Mutating a nanobody against a Bacteroides immunity protein

The starting design was a 126-residue nanobody modelled against Immunity protein 27 of a Bacteroides polymorphic toxin system. The target sequence may represent one domain of that protein. All structures and binding outcomes here came from computation, and none was measured.

Target: MIYSNETEFAGSWLLENGNVKDDNVSMRIKDLIVNYLSEIAMTDDGWQRLYQDPNDGRYWELSYPHSDWEGGGPPSLKNISQLEAKNKYKI

Starting nanobody: EVQLVESGGGLVQPGGSLRLSCAASGRNVSSYSMAWFRQAPGQEREFVAGITFNGRNTLYADSVRGRFTNSRDNSKNTLYLQMNSLRAEDTAVYYCAASVFPYIERLREEDGIDYWGQGTLVTVSS

Predicted complex (target, then binder):
Amino acid sequence: MIYSNETEFAGSWLLENGNVKDDNVSMRIKDLIVNYLSEIAMTDDGWQRLYQDPNDGRYWELSYPHSDWEGGGPPSLKNISQLEAKNKYKI
Amino acid sequence: EVQLVESGGGLVQPGGSLRLSCAASGRNVSSYSMAWFRQAPGQEREFVAGITFNGRNTLYADSVRGRFTNSRDNSKNTLYLQMNSLRAEDTAVYYCAASVFPYIERLREEDGIDYWGQGTLVTVSS
């Protein structure tokens, strides 16, 4: 479930006992893309993915803003406009 | 909910072959990267093999490279592990694993895994 005033989830990595771990926001992103959002499209390399909220129809893009970090960095999930989604993902 | 169900484990002689299967079900499972891990008694669970969501890239632990082949059939949402030239040290419970994220390197560590199967036992003994 995503509230209408939520427009972006920016994940972070935590260091726990010398290991990199997902923070609570990263875990919520995982839960949303697995259990709630509908997958619509992805880029050919799979690093950017488009989802849609089945309740309100908003489009959400999964990306990795710190892709220069070893391991690809934590995820980000951002609401994007219908026009942006259609232009970028050819839907 | 994502479910992973392994099958194909059993008793096999050294030098023999065995093929494991993992049936995946749930939302968006065709988009997940997948892996095999194994755990011998008294040991930590260790990475065996990984494969990208589209099957184009694979990774292997050094101990199994050249002997094991990881593949997937997305029309059936099934991951396979073909194990050849089996050795006693391959004896373990083998687990199917999946990650919702796209890059295969996260599969090397348990921290990168989001879903686990219940495991299937492989015993290599004469």

Residues are numbered sequentially along each chain, not by an antibody scheme. At the start, CDR3 spanned a target helix and the neighbouring loops. Its Val100, Phe101, Asp114 and Tyr115 lay against the helix bearing Lys30, Ile33 and Val34, while its Pro102 and Tyr103 rested on target Trp47 and nearby glycines. CDR1 reached the end of that helix and the strand residues Glu39 and Arg49. From CDR2, Phe53 covered target Met42 and Gly46.

1. Y103H changed a CDR3 tyrosine that lay against target Trp47, Gly71 and Gly72. The mutation was predicted to be beneficial and became the running best. His103 kept the same partners, and the binder's Asn28 gained hydrogen bonds to the backbone of target Leu37 and Glu39. A smaller ring may have sat more easily against the glycine loop, though the local contacts did not explain the gain.

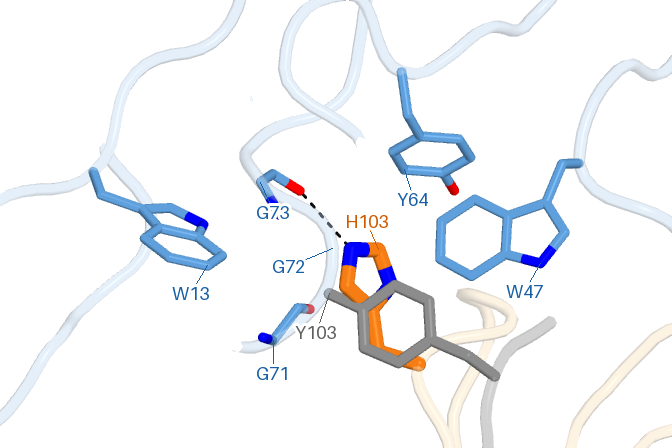
Y103H beside target Trp47, Gly71 and Gly72, with the old side chain in gray, the new one in orange and target residues in blue. Only one of the repeated predictions is pictured each time, with dashes for its possible hydrogen bonds; only those that persist from model to model count as bonds in the text.

2. S31H+F101Q altered CDR1 and CDR3 together. Ser31 had hydrogen-bonded to target Glu39 and Arg49, and Phe101 had touched target Lys30, Tyr64 and Pro75. Predicted affinity rose, and both mutations were carried forward. In a shifted pose, His31 bonded to Glu39, kept the backbone bond to Arg49 and added packing on target Met42. Gln101 lay against target Trp47 and Tyr64 and hydrogen-bonded to the Gly71 backbone. The binder's Arg27 and Tyr32 also engaged Glu39. Both new side chains combined packing with hydrogen bonding, which probably suited this partly polar surface, but their contributions could not be separated here.

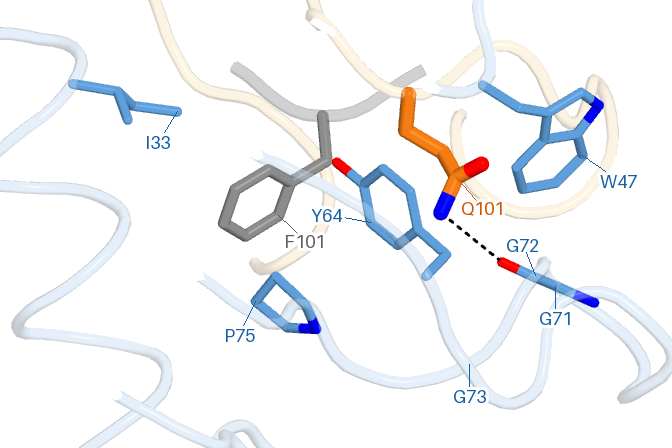
F101Q among target Trp47, Tyr64, Gly71 and Pro75.

3. R106G+G112M fell within CDR3. Arg106 had formed a salt bridge with target Asp22 and leaned on Trp13 and Gly71, while Gly112 only grazed target Lys30. The variant underperformed badly in silico. Met112 reached Trp13, but Gly106 retained just a glancing contact with Gly71. Losing the arginine's charge and long packing surface was a plausible cause, although replacing Gly112 could also have strained the loop.

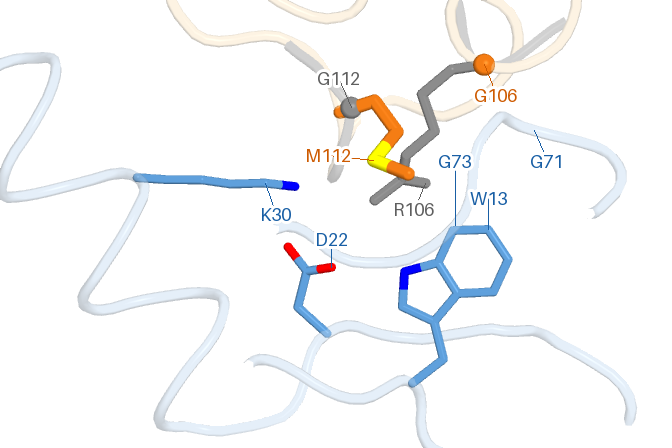
R106G+G112M near target Trp13, Asp22, Lys30 and Gly71.

4. V100W replaced a CDR3 valine nestled against target Ile33, Arg49 and Leu62, with its backbone bonded to Arg49. This was expected to be a far weaker binder. No reliable pose emerged, so new contacts could not be assigned. The indole was probably too large for the space between the target's helix and strands.

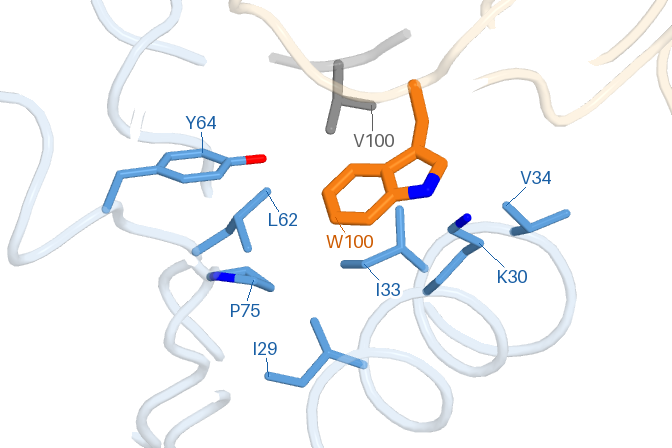
V100W near target Ile33, Val34, Leu62 and Tyr64.

5. R27K+Y115N changed a CDR1 arginine salt-bridged to target Glu39 and a CDR3 tyrosine resting on target Val34. Predicted affinity fell steeply. The pose moved, with Lys27 lying along target Asn35, Tyr36 and Leu37 and bonding to Ser38, while Asn115 found no stable partner. The bond from binder Tyr32 to Glu39 also disappeared. Uncovering the hydrophobic Val34 may have been costly, but neither mutation was tested alone.

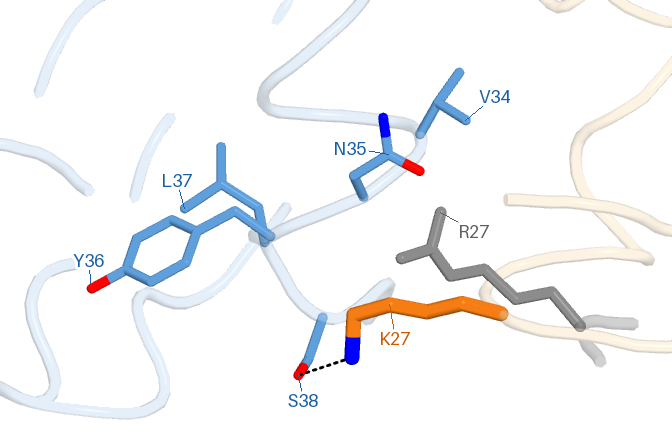
R27K beside target Asn35, Tyr36, Leu37 and Ser38, with the old binder laid onto the new pose.

6. Y32R put a positive charge where a CDR1 tyrosine had hydrogen-bonded to target Glu39. It was predicted to be strongly deleterious. Arg32 did form a salt bridge with Glu39, but it also came close to target Arg49, and binder Val100 lost its backbone bond to that residue. Repulsion and loss of the aromatic ring may together have outweighed the new ion pair.

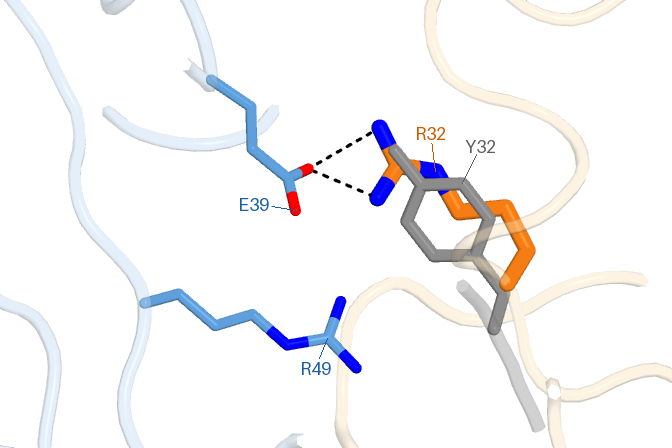
Y32R with target Glu39 and Arg49.

7. R27N removed the CDR1 arginine's packing and salt bridge with target Glu39. The change was predicted to be neutral, and the running best kept Arg27. Asn27 hydrogen-bonded to the Glu39 backbone instead. Either that bond compensated or the salt bridge had been worth little, as is common for ion pairs exposed to water.

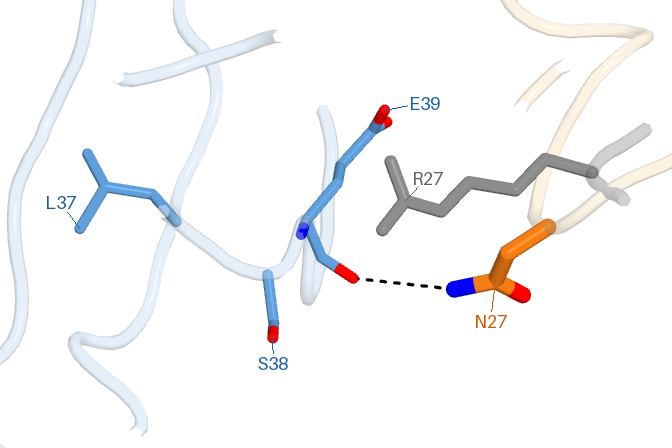
R27N near target Leu37, Ser38 and Glu39.

8. V29R changed a CDR1 valine that had no persistent contact with the target. The variant outperformed the running best in silico and took its place. Arg29 made no lasting contact either, but binder Asn28 now packed against target Glu39 and bonded to its backbone, while Arg27 let go of it. The effect was presumably indirect, through the shape of CDR1 or a general attraction to the acidic target.

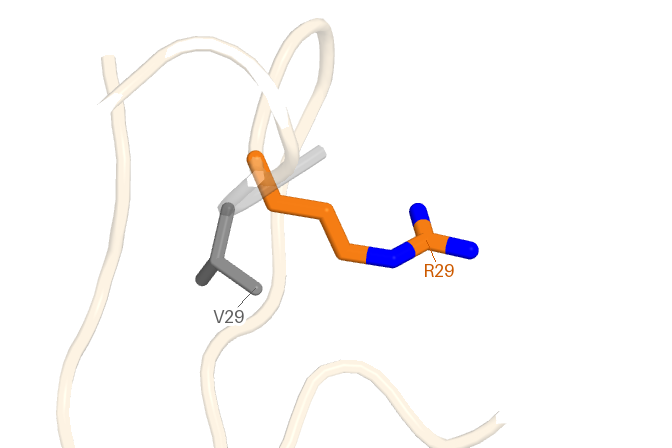
V29R, with no target residue close enough to be drawn.

9. N54D introduced a negative charge at a CDR2 position that stood clear of the target. Predicted affinity was essentially unchanged, and the mutation was not kept. Asp54 also stayed out of contact, which probably explained why its charge mattered so little.

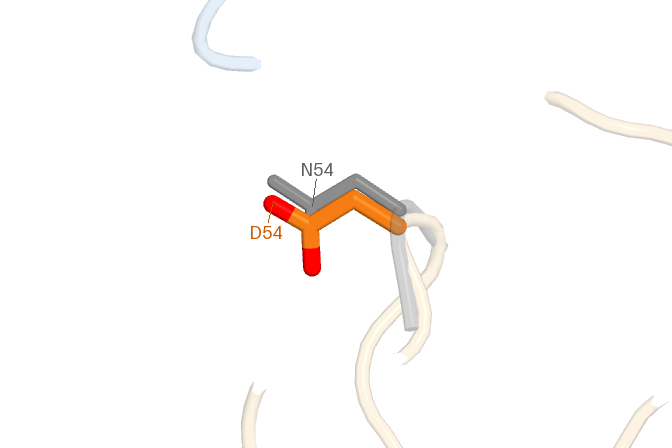
N54D, with no target residue near enough to be shown.

10. S30L+F53Y changed a CDR1 serine with no regular partner and the CDR2 phenylalanine covering target Met42, Asp45 and Gly46. The pair was expected to give a weaker binder. Leu30 packed against target Glu39, Ala41 and Met42, and Tyr53 kept the old ring contacts while adding bonds to the backbone of target Asp44 and Asp45. However, binder Asn28 and His31 lost their bonds to Glu39. The leucine may have crowded that polar network, though the tyrosine could not be cleared of blame.

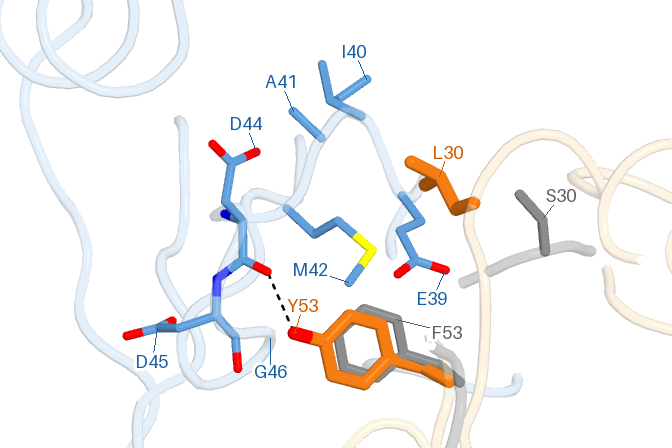
F53Y+S30L along target Glu39, Ala41, Met42, Asp44, Asp45 and Gly46.

11. Y32G removed the CDR1 side chain whose hydroxyl bonded to target Glu39. Predicted affinity dropped sharply, and the complex could not be modelled with confidence. Glycine offered neither a side-chain bond nor bulk, and may have loosened CDR1. Taken with Y32R, this suggested that the position needed the neutral ring as well as a hydrogen-bond donor.

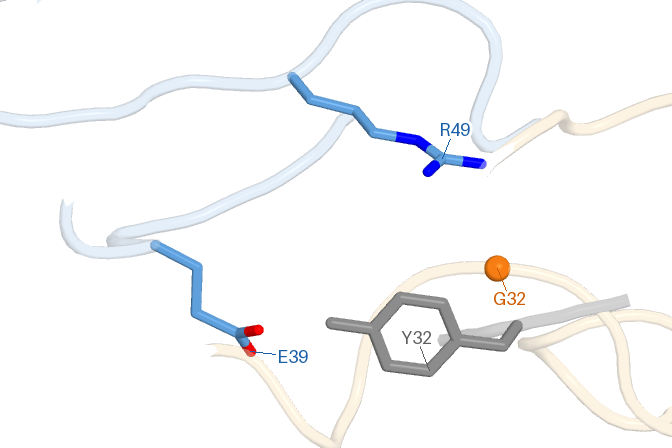
Y32G near target Glu39 and Arg49.

12. H31I replaced the CDR1 histidine that bonded to target Glu39, packed on Met42 and made a backbone bond to Arg49. The variant underperformed by a wide margin in silico. Ile31 kept only the backbone bond, and the pose shifted, drawing binder Val100 away from target Arg49 and Leu62. A branched hydrocarbon could not bond to the glutamate and apparently could not reproduce the ring's fit on Met42.

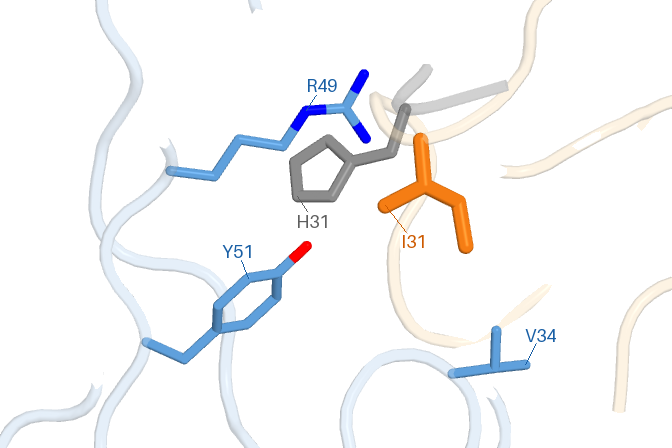
H31I near target Val34, Arg49 and Tyr51, with the old binder laid onto the new pose.

13. P102A altered the CDR3 proline lying against target Gly46 and Trp47. The mutation was predicted to be highly deleterious, and it yielded no dependable pose. Proline both packs well on aromatic rings and restrains the backbone, so alanine probably gave up contact surface and loop shape at once.

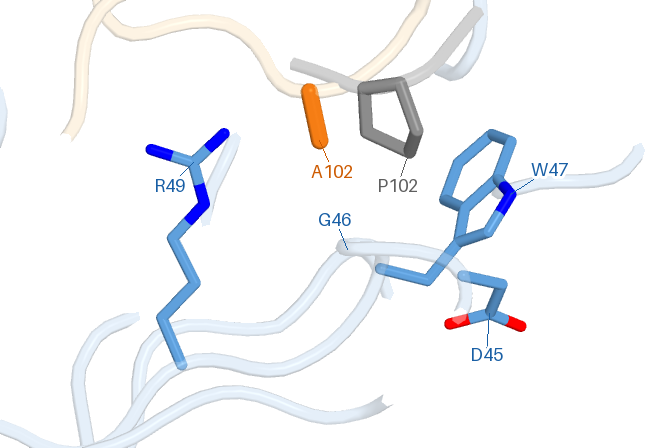
P102A beside target Gly46 and Trp47.

14. V100W was tried again, now with Arg29 in the binder and Val100 still against target Ile33, Arg49 and Leu62. Predicted affinity fell a long way. Once more no credible pose was found, consistent with a size limit that the change in CDR1 had not relieved.

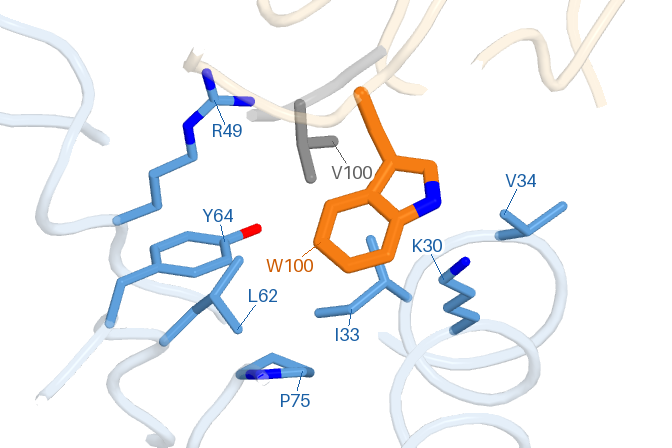
V100W among target Ile33, Arg49, Leu62 and Tyr64.

15. V100N offered the same site, lined by target Ile33, Arg49 and Leu62, a polar side chain close to valine in size. It was expected to be a much weaker binder. Asn100 held on to Arg49 and bonded to target Tyr64 but lost Ile33 and Leu62, and binder Arg106 came off target Trp13 and Gly71. With the tryptophan results, this implied a site that required both compactness and hydrophobicity.

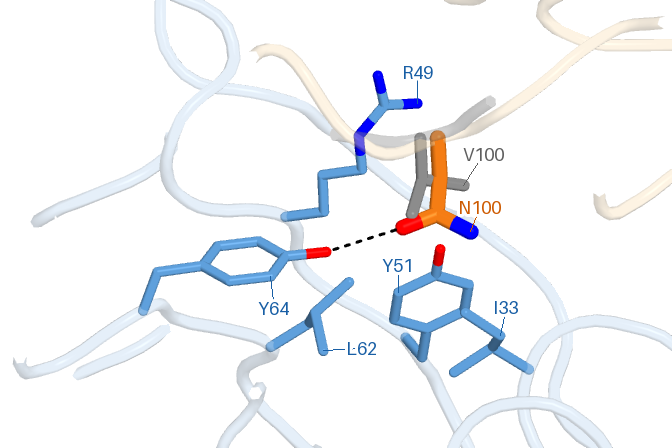
V100N among target Ile33, Arg49, Leu62 and Tyr64.

16. S30L+Q101W changed the non-contacting Ser30 and the CDR3 glutamine that touched target Trp47 and Tyr64 and bonded to the Gly71 backbone. The combination was predicted to be severely deleterious. Leu30 contacted target Glu39, and Trp101 lay against target Lys30, Ile33, Tyr64 and Pro75, much as the original phenylalanine had. In the altered pose, binder Tyr32 lost Glu39 and Val100 lost its packing on Arg49 and Leu62. The large ring may have pulled CDR3 toward the helix, although Leu30 could have contributed.

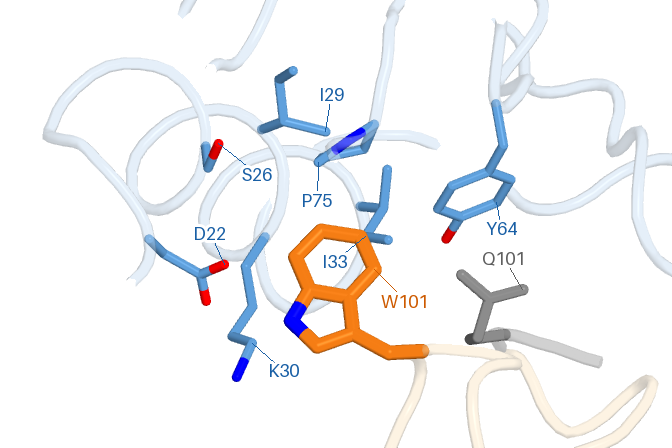
Q101W near target Lys30, Ile33, Tyr64 and Pro75.

17. H31S restored the starting residue in place of the histidine that engaged target Glu39, Met42 and Arg49. Predicted affinity fell markedly. Ser31 kept the bonds to Glu39 and Arg49 but did not reach Met42, and as the pose shifted, binder Asn28 and Tyr32 lost their bonds to Glu39. This single reversion showed that His31 mattered in this background. Since isoleucine had also fared poorly, the histidine probably served by packing and hydrogen bonding together.

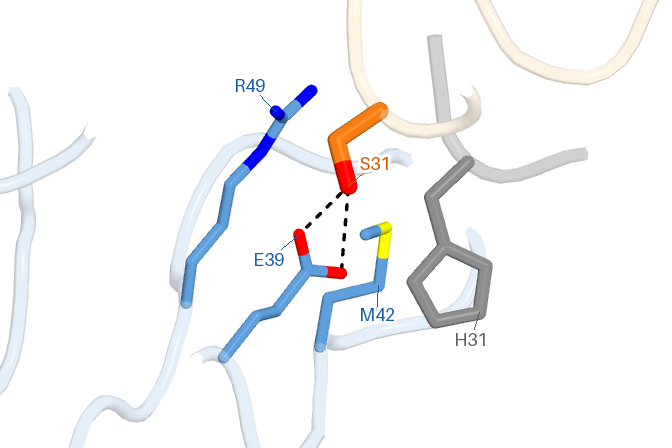
H31S with target Glu39, Met42 and Arg49.

18. S99A+Q101W changed two CDR3 residues, a serine that just brushed target Arg49 and the glutamine contacting target Trp47, Tyr64 and Gly71. The variant underperformed heavily in silico. Ala99 made no stable contact, while Trp101 bonded to target Asp22 and packed against Ile29, Lys30, Ile33 and Pro75. The pose moved, and binder Tyr32 and Val100 lost the same contacts as with S30L+Q101W. That recurrence pointed to the tryptophan, though it was never tested alone.

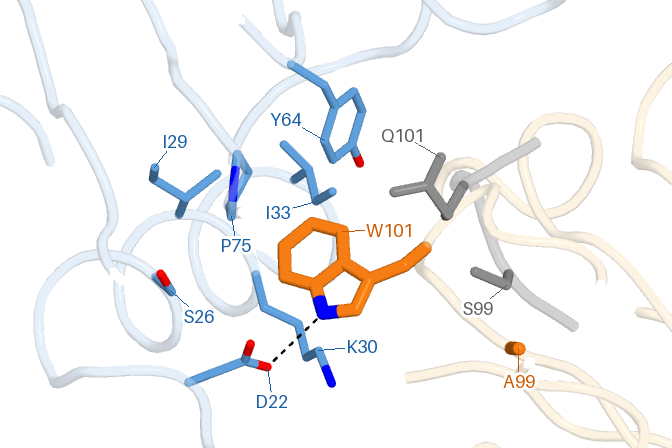
Q101W+S99A near target Asp22, Ile29, Lys30, Ile33 and Pro75.

The best design overall came from variant 8 and carried V29R+S31H+F101Q+Y103H. It was expected to be a far stronger binder than the start, although its interface was modelled with only moderate confidence.

Final nanobody: EVQLVESGGGLVQPGGSLRLSCAASGRNRSHYSMAWFRQAPGQEREFVAGITFNGRNTLYADSVRGRFTNSRDNSKNTLYLQMNSLRAEDTAVYYCAASVQPHIERLREEDGIDYWGQGTLVTVSS

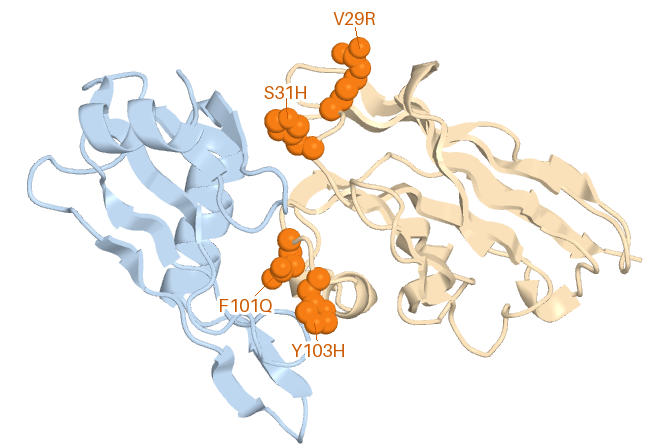
The whole final complex, with the target in pale blue, the binder in pale orange and the side chains that differ from the start as orange spheres.

Against this target, the predictions favored a compact hydrophobic residue at binder position 100, fitted against target Ile33, Arg49 and Leu62, followed by glutamine, proline and histidine around target Trp47 and the Gly71 loop. In CDR1 they favored rings that can donate hydrogen bonds, with His31 spanning target Glu39 and Met42 and Tyr32 also holding Glu39. Arg29 helped without a steady contact. Binder Arg106, paired with target Asp22, and Tyr115, covering target Val34, seemed worth keeping, though each was changed only alongside another residue. Position 27 tolerated asparagine and position 54 aspartate. The predictions disfavored bulk or polarity at 100, a positive charge at 32 beside target Arg49, and removal of the rings at 31, 32 or 102. They probably also disfavored tryptophan at 101 and leucine at 30, whose added contacts came with losses in the bonding around target Glu39.